The target is the molybdopterin synthase catalytic subunit.

Target sequence: MSFEITDQRIDPEALKADLRHETAGACVSFEGWVRDHNDGEPVTALEYEAHASVANKEGLQILTEAVERFDLLAASGRHRVGRLEIGECAVWVGVSAAHRGAAFDACRYIIDQLKQRVPIWKKEYYRDGLSGWINCVTGTPFKARDTTS

Starting binder sequence: DEEEEELVEEARKRLLRILRKLLEKLAEKGLSEADAEVYSLMAEVEEAEDSDEMYRLLIQAFRIIKQAREEYGIELDEEEEFSELLVEFSDRR

The predicted pose of the binder on its target:
């Protein structure tokens, strides 16, 4: 069981191998990918920053909670930092359990908790040279103001 | 308990002071929209009663401080202190 903030490209197949268990009847994973738009605006890239030590600790705590709550056999996760291009994997979470119900519920729990509790910030790069970010806690994004000439 | 109450009160004082420094920097640049978000966060920090609520507010502060640096070029001398606060609070809650 591990959670890590990483600046390296995520490899889902390698991570899935850690979920294998002879008594597991189910494996569920989630991949979050960089999209080519946000709020209808074309996005060309994302950059992620994290408070790595707190993120790693909180991420591990979330996995521990999920293992206990859903009786999981294995769980792991990764969140990437640095610059990502369209289509790259920003976050991977995977679990294995005896049965599918627990696996689905646990994977959903982990993702929802990561988004709420882990100190990660993202910057979106838009096609027109603008940049921006979304405040996940308030639900109201800050926006850069353009000055028209 | 008393240990949790002390943890939350210590964090409240430190976070409010850091957020006031952020307001000073924002005022120097005339950024009224960003001021409103910081004032809203400070109001919630003043009313936080347990460690889970205070932790959520620290995460929100993390994101606001990062945005201010990246979007407006604001560099707080207190960024290392904020990082230490976040680590200490996370370790103790």
């Amino acid at each position: 069981m591990s959670f890590e903030i990483t600046d390296q490209r995520i490899d889902p197949e390698a991570l899935k191998a850690d979920l294998r268990h002879e008594t597991a009847g189910a494996c569920v994973s989630f991949e979050g990918w960089v999209r080519d738009h946000n709020d209808g605006e074309p996005v060309t890239a994302l950059e992620y920053e994290a408070h790595a030590s707190v993120a790693n600790k909180e991420g591990l705590q979330i996995l521990t909670e999920a293992v206990e709550r859903f009786d999981l056999l294995a769980a792991s996760g990764r969140h990437r930092v640095g610059r990502l291009e369209i289509g790259e994997c920003a976050v991977w979470v995977g679990v294995s359990a005896a049965h599918r119900g627990a696996a689905f519920d646990a994977c959903r729990y982990i993702i929802d908790q990561l988004k709420q509790r882990v100190p990660i910030w993202k910057k979106e790069y838009y096609r027109d040279g603008l940049s921006g970010w979304i405040n996940c806690v308030t639900g109201t994004p800050f926006k850069a103001r353009d000055t028209t000439s | 308990d008393e240990e949790e109450e002390e943890l939350v009160e210590e964090a409240r004082k430190r976070l409010l002071r850091i957020l006031r420094k952020l307001l000073e920097k924002l005022a120097e640049k005339g950024l009224s929209e960003a001021d409103a978000e910081v004032y809203s966060l400070m109001a919630e920090v003043e009313e936080a009663e347990d460690s889970d609520e205070m932790y959520r507010l620290l995460i929100q502060a993390f994101r606001i401080i990062k945005q201010a640096r990246e979007e407006y070029g604001i560099e707080l001398d207190e960024e290392e202190e904020f990082s230490e606060l976040l680590v200490e609070f996370s370790d103790r809650r």

All structures and effects on binding here are a model's predictions, not measurements.

Problem. Does the binder's Ser90Ala variant show enhanced predicted affinity over the starting design?

Solution. No, diminished. Ser90, in helix 4, rests against target Val54, whereas alanine only grazes Val54 and Lys57. Binder Arg69 also loses its salt bridge to target Glu49. The smaller side chain may fit this spot less snugly. The starting design remains the parent sequence.

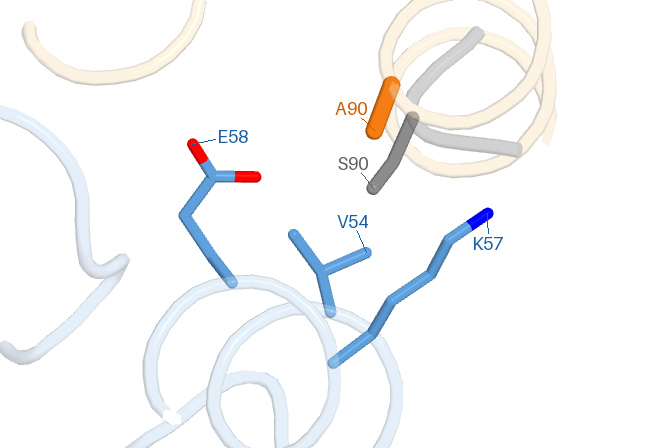
Ser90Ala near target Val54, Lys57 and Glu58, with the old side chain gray, the new one orange and target residues blue. Throughout, dashed lines are the polar contacts of just the one model drawn; a bond that most other predictions lack is treated as absent in the text.

Problem. If the parent sequence acquires Arg63Phe, which way would predicted binding move?

Solution. Sharply downward. From helix 3, Arg63 hydrogen-bonds to the target backbone at Lys115, Val118 and Ile120. Phenylalanine keeps the contact with target Trp121 and adds Ile134 and Asn135, but its ring cannot donate those bonds. The binder shifts, suggesting that arginine anchors it. The mutation is dropped.

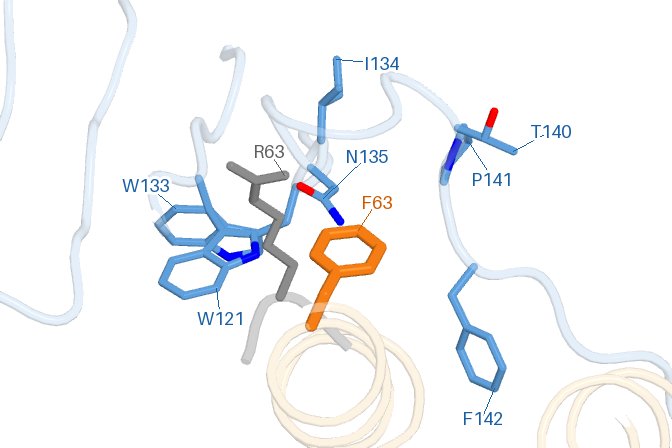
Arg63Phe near target Trp121, Ile134 and Asn135.

Problem. With Glu70Arg, is the binder predicted to hold the target as well as before?

Solution. Yes, and even better. Glu70, in helix 3, pairs with target Lys123. Arginine instead forms salt bridges with target Glu47 and Glu49, still lying against Trp121. Binder Arg69 gives up its bridge to Glu49, but a long, positive side chain at 70 appears to suit this acidic strand. Glu70Arg joins the parent sequence.

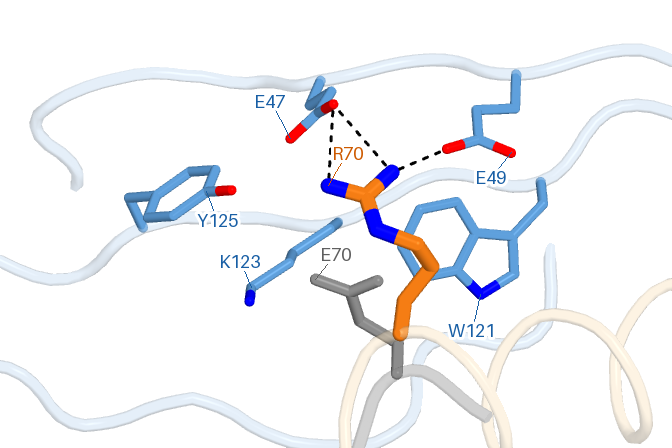
Glu70Arg near target Glu47, Glu49, Trp121 and Lys123.

Problem. Does Arg70Thr/Glu71Asp/Asp91Glu enhance predicted affinity over the parent sequence?

Solution. No, it diminishes it. Thr70 touches target Trp121, Lys123 and the Trp133 backbone but forms no salt bridges. Asp71 trades glutamate's bonds to target Lys123 and Ser131 for contact with Gly132 and Phe142. In helix 4, Glu91 only brushes target Lys57, with which aspartate pairs. Lost charge pairing plausibly matters, though this step cannot apportion blame. All three are discarded.

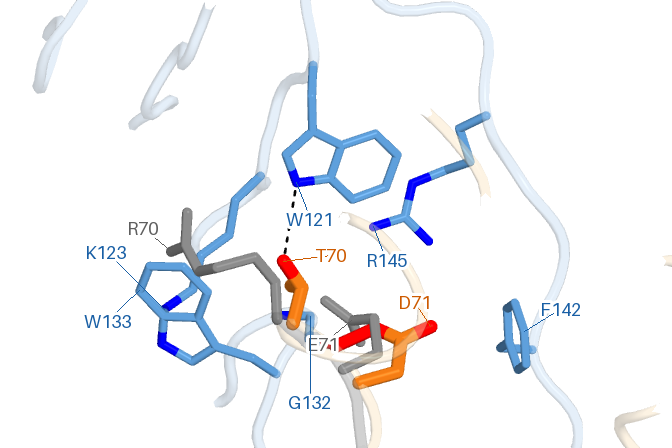
Arg70Thr/Glu71Asp near target Trp121, Lys123, Gly132, Trp133 and Phe142, with the old binder overlaid on the new pose.

Problem. Suppose the parent sequence gains Glu71Ile. Where would predicted binding go?

Solution. Probably nowhere. At this helix 3 position, isoleucine replaces the bonds to target Lys123 and Ser131 with packing against Trp121, Lys123 and Cys136, while binder Arg63 loses touch with Cys136. Gains and losses seem to cancel, so Glu71 stays.

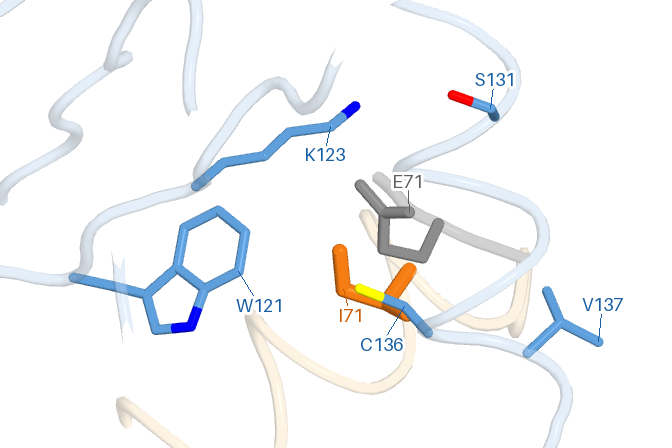
Glu71Ile near target Trp121, Lys123, Ser131 and Cys136.

Problem. Is the Lys66Gly/Ser83Gln/Leu86Ile variant expected to hold on as well as the parent sequence?

Solution. No, far less well. Lys66, in helix 3, pairs with target Glu49 and covers Trp121; glycine scarcely reaches Trp121 and tends to destabilize helices. In helix 4, Gln83 touches target His51 without serine's hydrogen bond, and Ile86 keeps Val54 but loses leucine's contacts with His51 and Pro119. Any of these losses could contribute, and none of the mutations is kept.

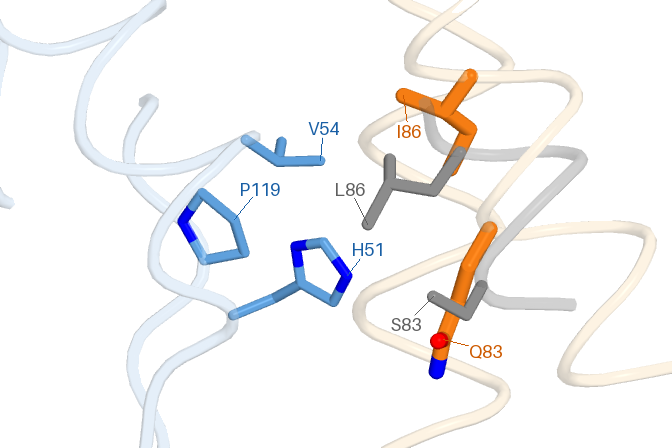
Ser83Gln/Leu86Ile near target His51, Val54 and Pro119.

Problem. Does Glu71Leu show enhanced predicted affinity over the parent sequence?

Solution. Yes, enhanced. Leucine gives up glutamate's polar bonds and nestles against target Trp121 and Lys123. Binder Gln67 switches its hydrogen bond from target Trp121 to the Ile134 backbone, and binder Glu37 gains contact with Cys136. Since isoleucine brings no predicted gain, hydrophobicity alone is insufficient; leucine's shape or greater helix preference may matter. Glu71Leu is carried forward.

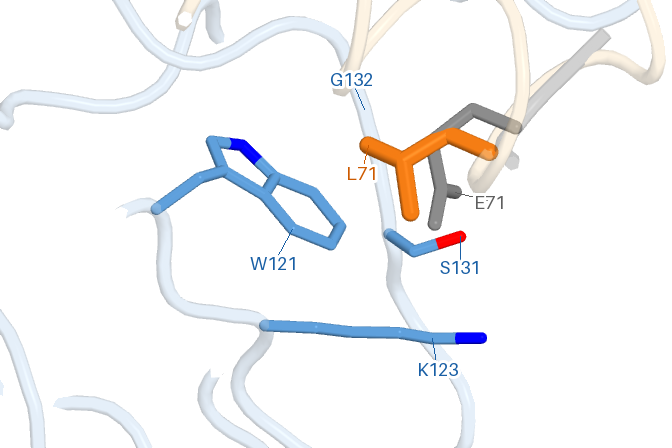
Glu71Leu near target Trp121, Lys123, Ser131 and Gly132.

Problem. If the parent sequence acquires Ala34Pro, which direction would modelled binding take?

Solution. Steeply downward. Ala34, in helix 2, sits against target Trp133, while proline touches Phe142 instead. Nearby, binder Glu37 loses its hold on target Trp133, Asn135 and Cys136. Proline lacks a backbone amide hydrogen and may distort the helix where it meets this loop. Ala34 stays.

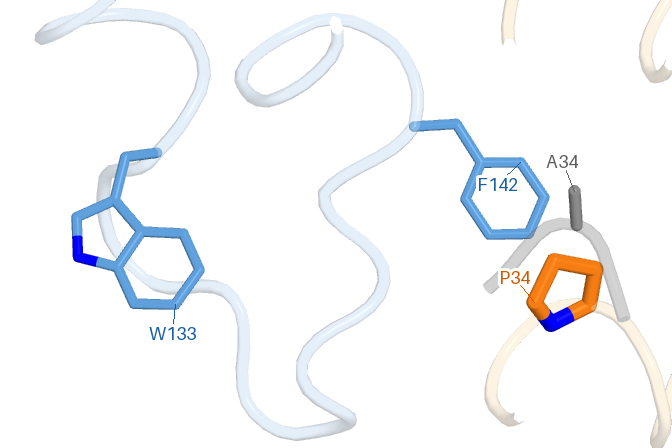
Ala34Pro near target Trp133 and Phe142.

Problem. With Glu6Arg, is the binder expected to hold on as well as before?

Solution. Yes, about as well. Neither residue at this helix 1 position makes lasting contact with the target, which probably explains why reversing the charge matters little. The parent sequence is unchanged.

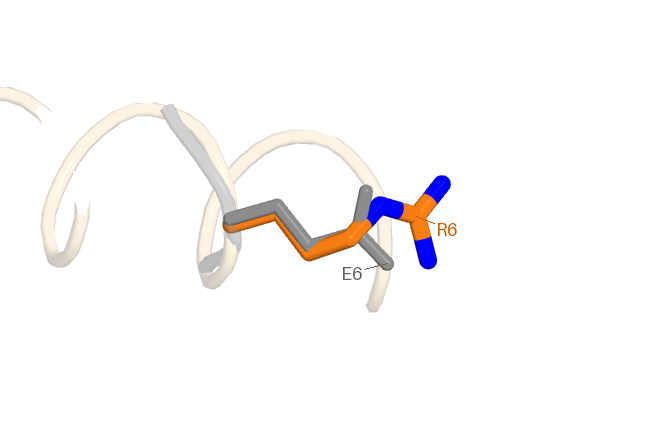
Glu6Arg, with no target residue close enough to draw.

Problem. Does the Phe62Trp variant have enhanced predicted affinity?

Solution. No, greatly diminished. Phe62, in helix 3, fits among target Ala50, His51, Pro119 and Ile120. Tryptophan keeps these neighbors and adds Trp121, but the binder moves, and helix 2 loses contacts with target Trp133 and Phe142. The larger ring probably fits only by displacing the rest of the interface. Phe62 is retained.

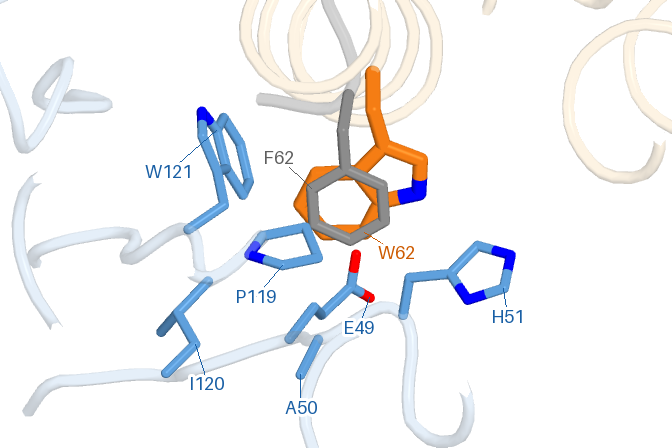
Phe62Trp near target Ala50, His51, Pro119, Ile120 and Trp121.

Problem. Were the parent sequence to carry Lys29Arg, how would predicted binding move?

Solution. Most likely it stays flat. This helix 1 swap preserves the positive charge, and neither side chain steadily engages the target. The mutation is not adopted.

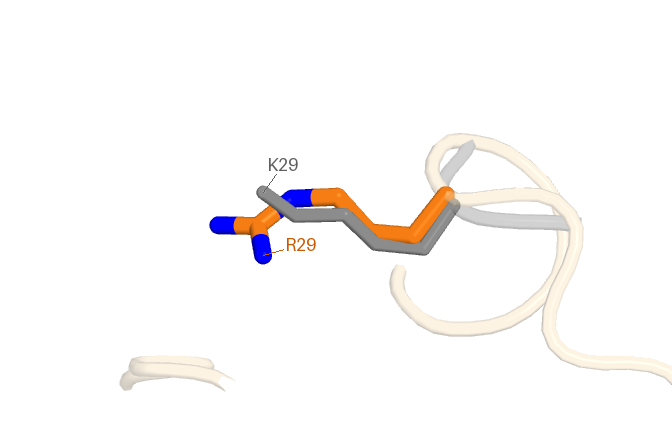
Lys29Arg, with no target residue within drawing range.

Problem. Is the Ile59Gln variant predicted to keep the parent sequence's hold on the target?

Solution. No, it holds on far less well. Ile59, in helix 3, lies against target Pro119. With glutamine the complex cannot be placed reliably, so its new contacts are unknown. A polar amide may be a poor partner for proline's nonpolar ring. Ile59 stays.

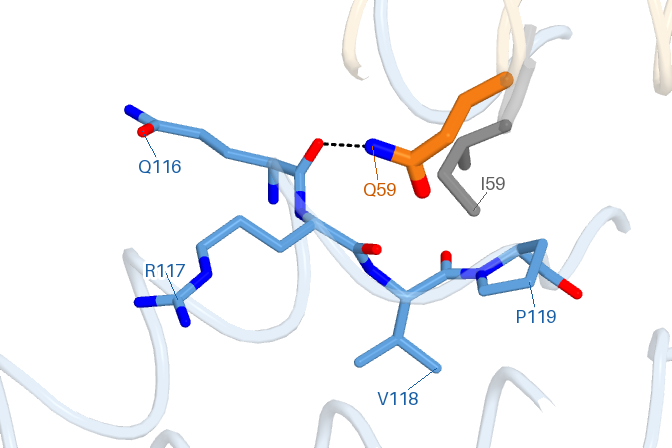
Ile59Gln near target Gln116, Arg117, Val118 and Pro119.

Problem. Does Tyr55Trp/Lys66Met/Glu79Ala enhance predicted affinity over the parent sequence?

Solution. Yes, it does. In helix 3, Trp55 keeps tyrosine's contacts with target Glu58 and Arg117, including the hydrogen bond to the Arg117 backbone, and also reaches Val54, which binder Leu86 and Ser90 release. Met66 packs against target Glu49 and Trp121 without lysine's salt bridge, while binder Arg69 regains its bridge to Glu49. Position 79, in helix 4, has no stable target contact either way. Broader nonpolar packing may help, but no single mutation can be credited. All three enter the parent sequence.

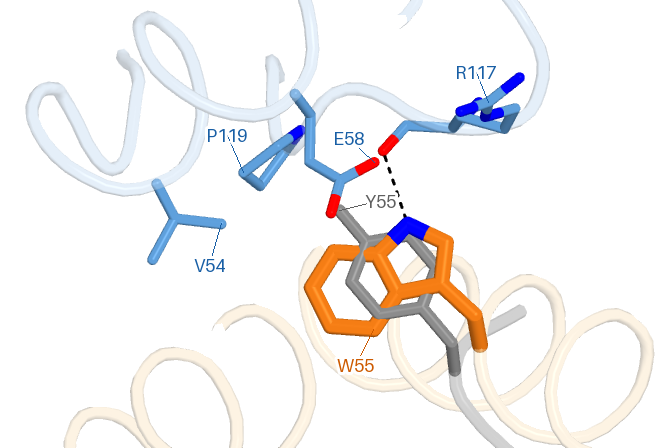
Tyr55Trp near target Val54, Glu58, Arg117 and Pro119.

Problem. If the parent sequence acquires Arg70Val, which way would computed binding move?

Solution. Far downward. Valine touches target Trp121 and Lys123 but cannot replace arginine's salt bridges to Glu47 and Glu49. The binder shifts and helix 2 loses contacts with target Trp133 and Phe142. Together with the glutamate and threonine variants, this suggests that position 70 benefits from reach and positive charge. Arg70 remains.

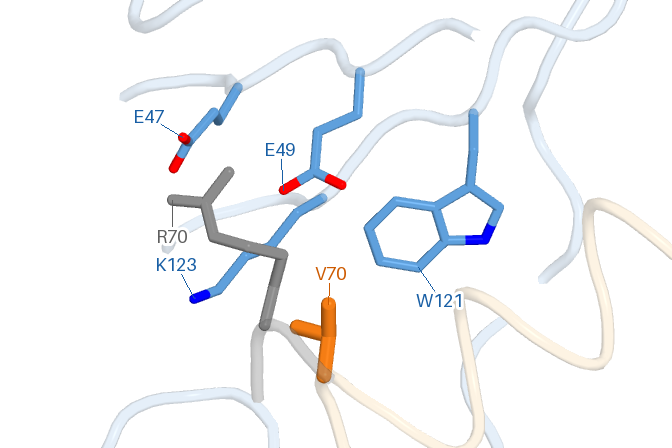
Arg70Val near target Glu47, Glu49, Trp121 and Lys123.

Problem. With Ser90Pro, is the binder expected to hold on as well as before?

Solution. No, much less well. Ser90 now hydrogen-bonds to target Glu58 and, through backbone, to Lys57. Proline makes no lasting target contact, and the binder repositions. Like alanine it lacks serine's hydroxyl, and it may also disrupt the end of helix 4. The mutation is rejected.

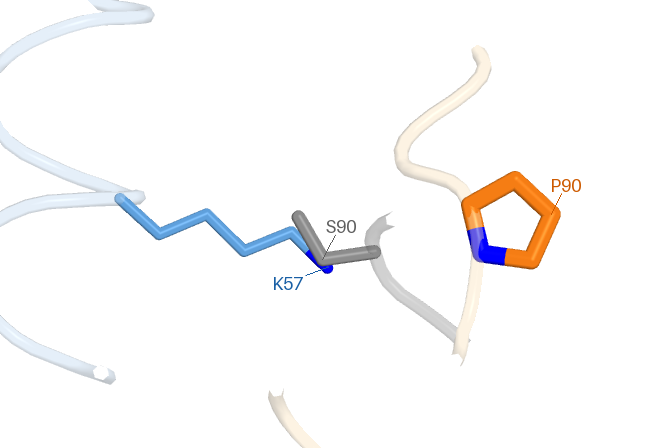
Ser90Pro near target Lys57, with the old binder overlaid on the new pose.

Problem. Does Ala34Glu/Arg63Val/Met66Phe show enhanced predicted affinity over the parent sequence?

Solution. No, strongly diminished. Glu34 loses alanine's contact with target Trp133 and only skims Phe142. Val63 touches target Trp121 and Asn135 but forfeits arginine's backbone hydrogen bonds. Phe66 adds target Trp133 to methionine's contacts, and the binder shifts. Losing Arg63 is a likely contributor, given Arg63Phe, though the effects are not separated here. None is kept.

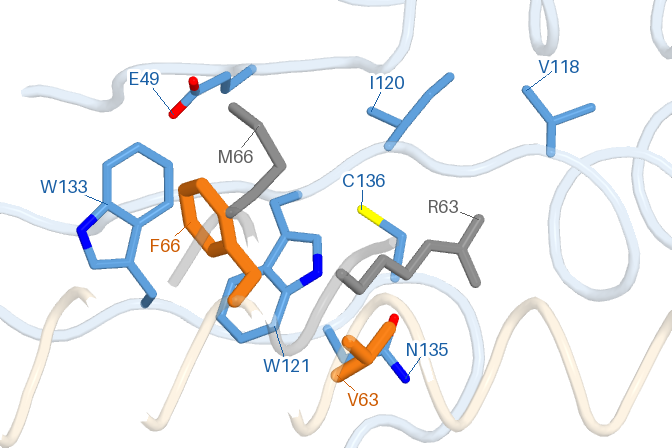
Arg63Val/Met66Phe near target Glu49, Val118, Ile120, Trp121, Trp133 and Asn135.

The best design overall carries Tyr55Trp/Lys66Met/Glu70Arg/Glu71Leu/Glu79Ala. It is predicted to bind far better than the start, with a confidently modelled interface.

Final binder sequence: DEEEEELVEEARKRLLRILRKLLEKLAEKGLSEADAEVYSLMAEVEEAEDSDEMWRLLIQAFRIIMQARRLYGIELDEAEEFSELLVEFSDRR

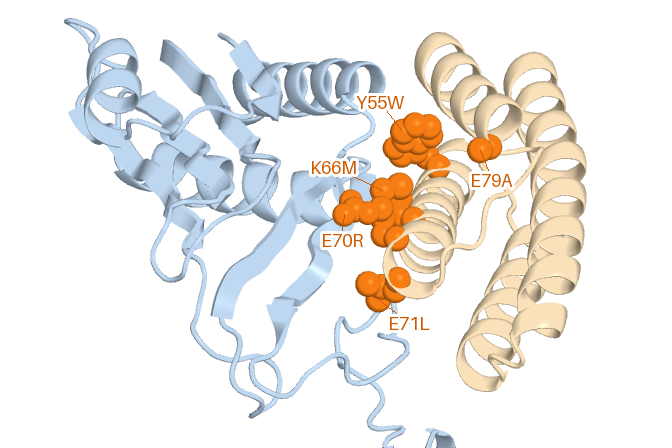
The final complex, with the target pale blue, the binder pale orange and side chains that differ from the start as orange spheres.

The predictions favor an interface carried by binder helix 3. They call for arginine at 63 to bond with the target backbone at Lys115, Val118 and Ile120, and arginine at 70 to pair with target Glu47 and Glu49. Nonpolar side chains need the right shape: isoleucine at 59 against target Pro119, phenylalanine rather than tryptophan at 62, and leucine at 71 against target Trp121 and Lys123. Binder Trp55 and Met66 are supported only as part of a combined change.

On the flanks, the predictions favor alanine at binder position 34 against target Trp133, and serine at 90 beside target Lys57 and Glu58. They disfavor proline at either site, a polar amide at 59, extra bulk at 62 and the loss of either key arginine, while the swaps at 6 and 29, away from the target, make little difference.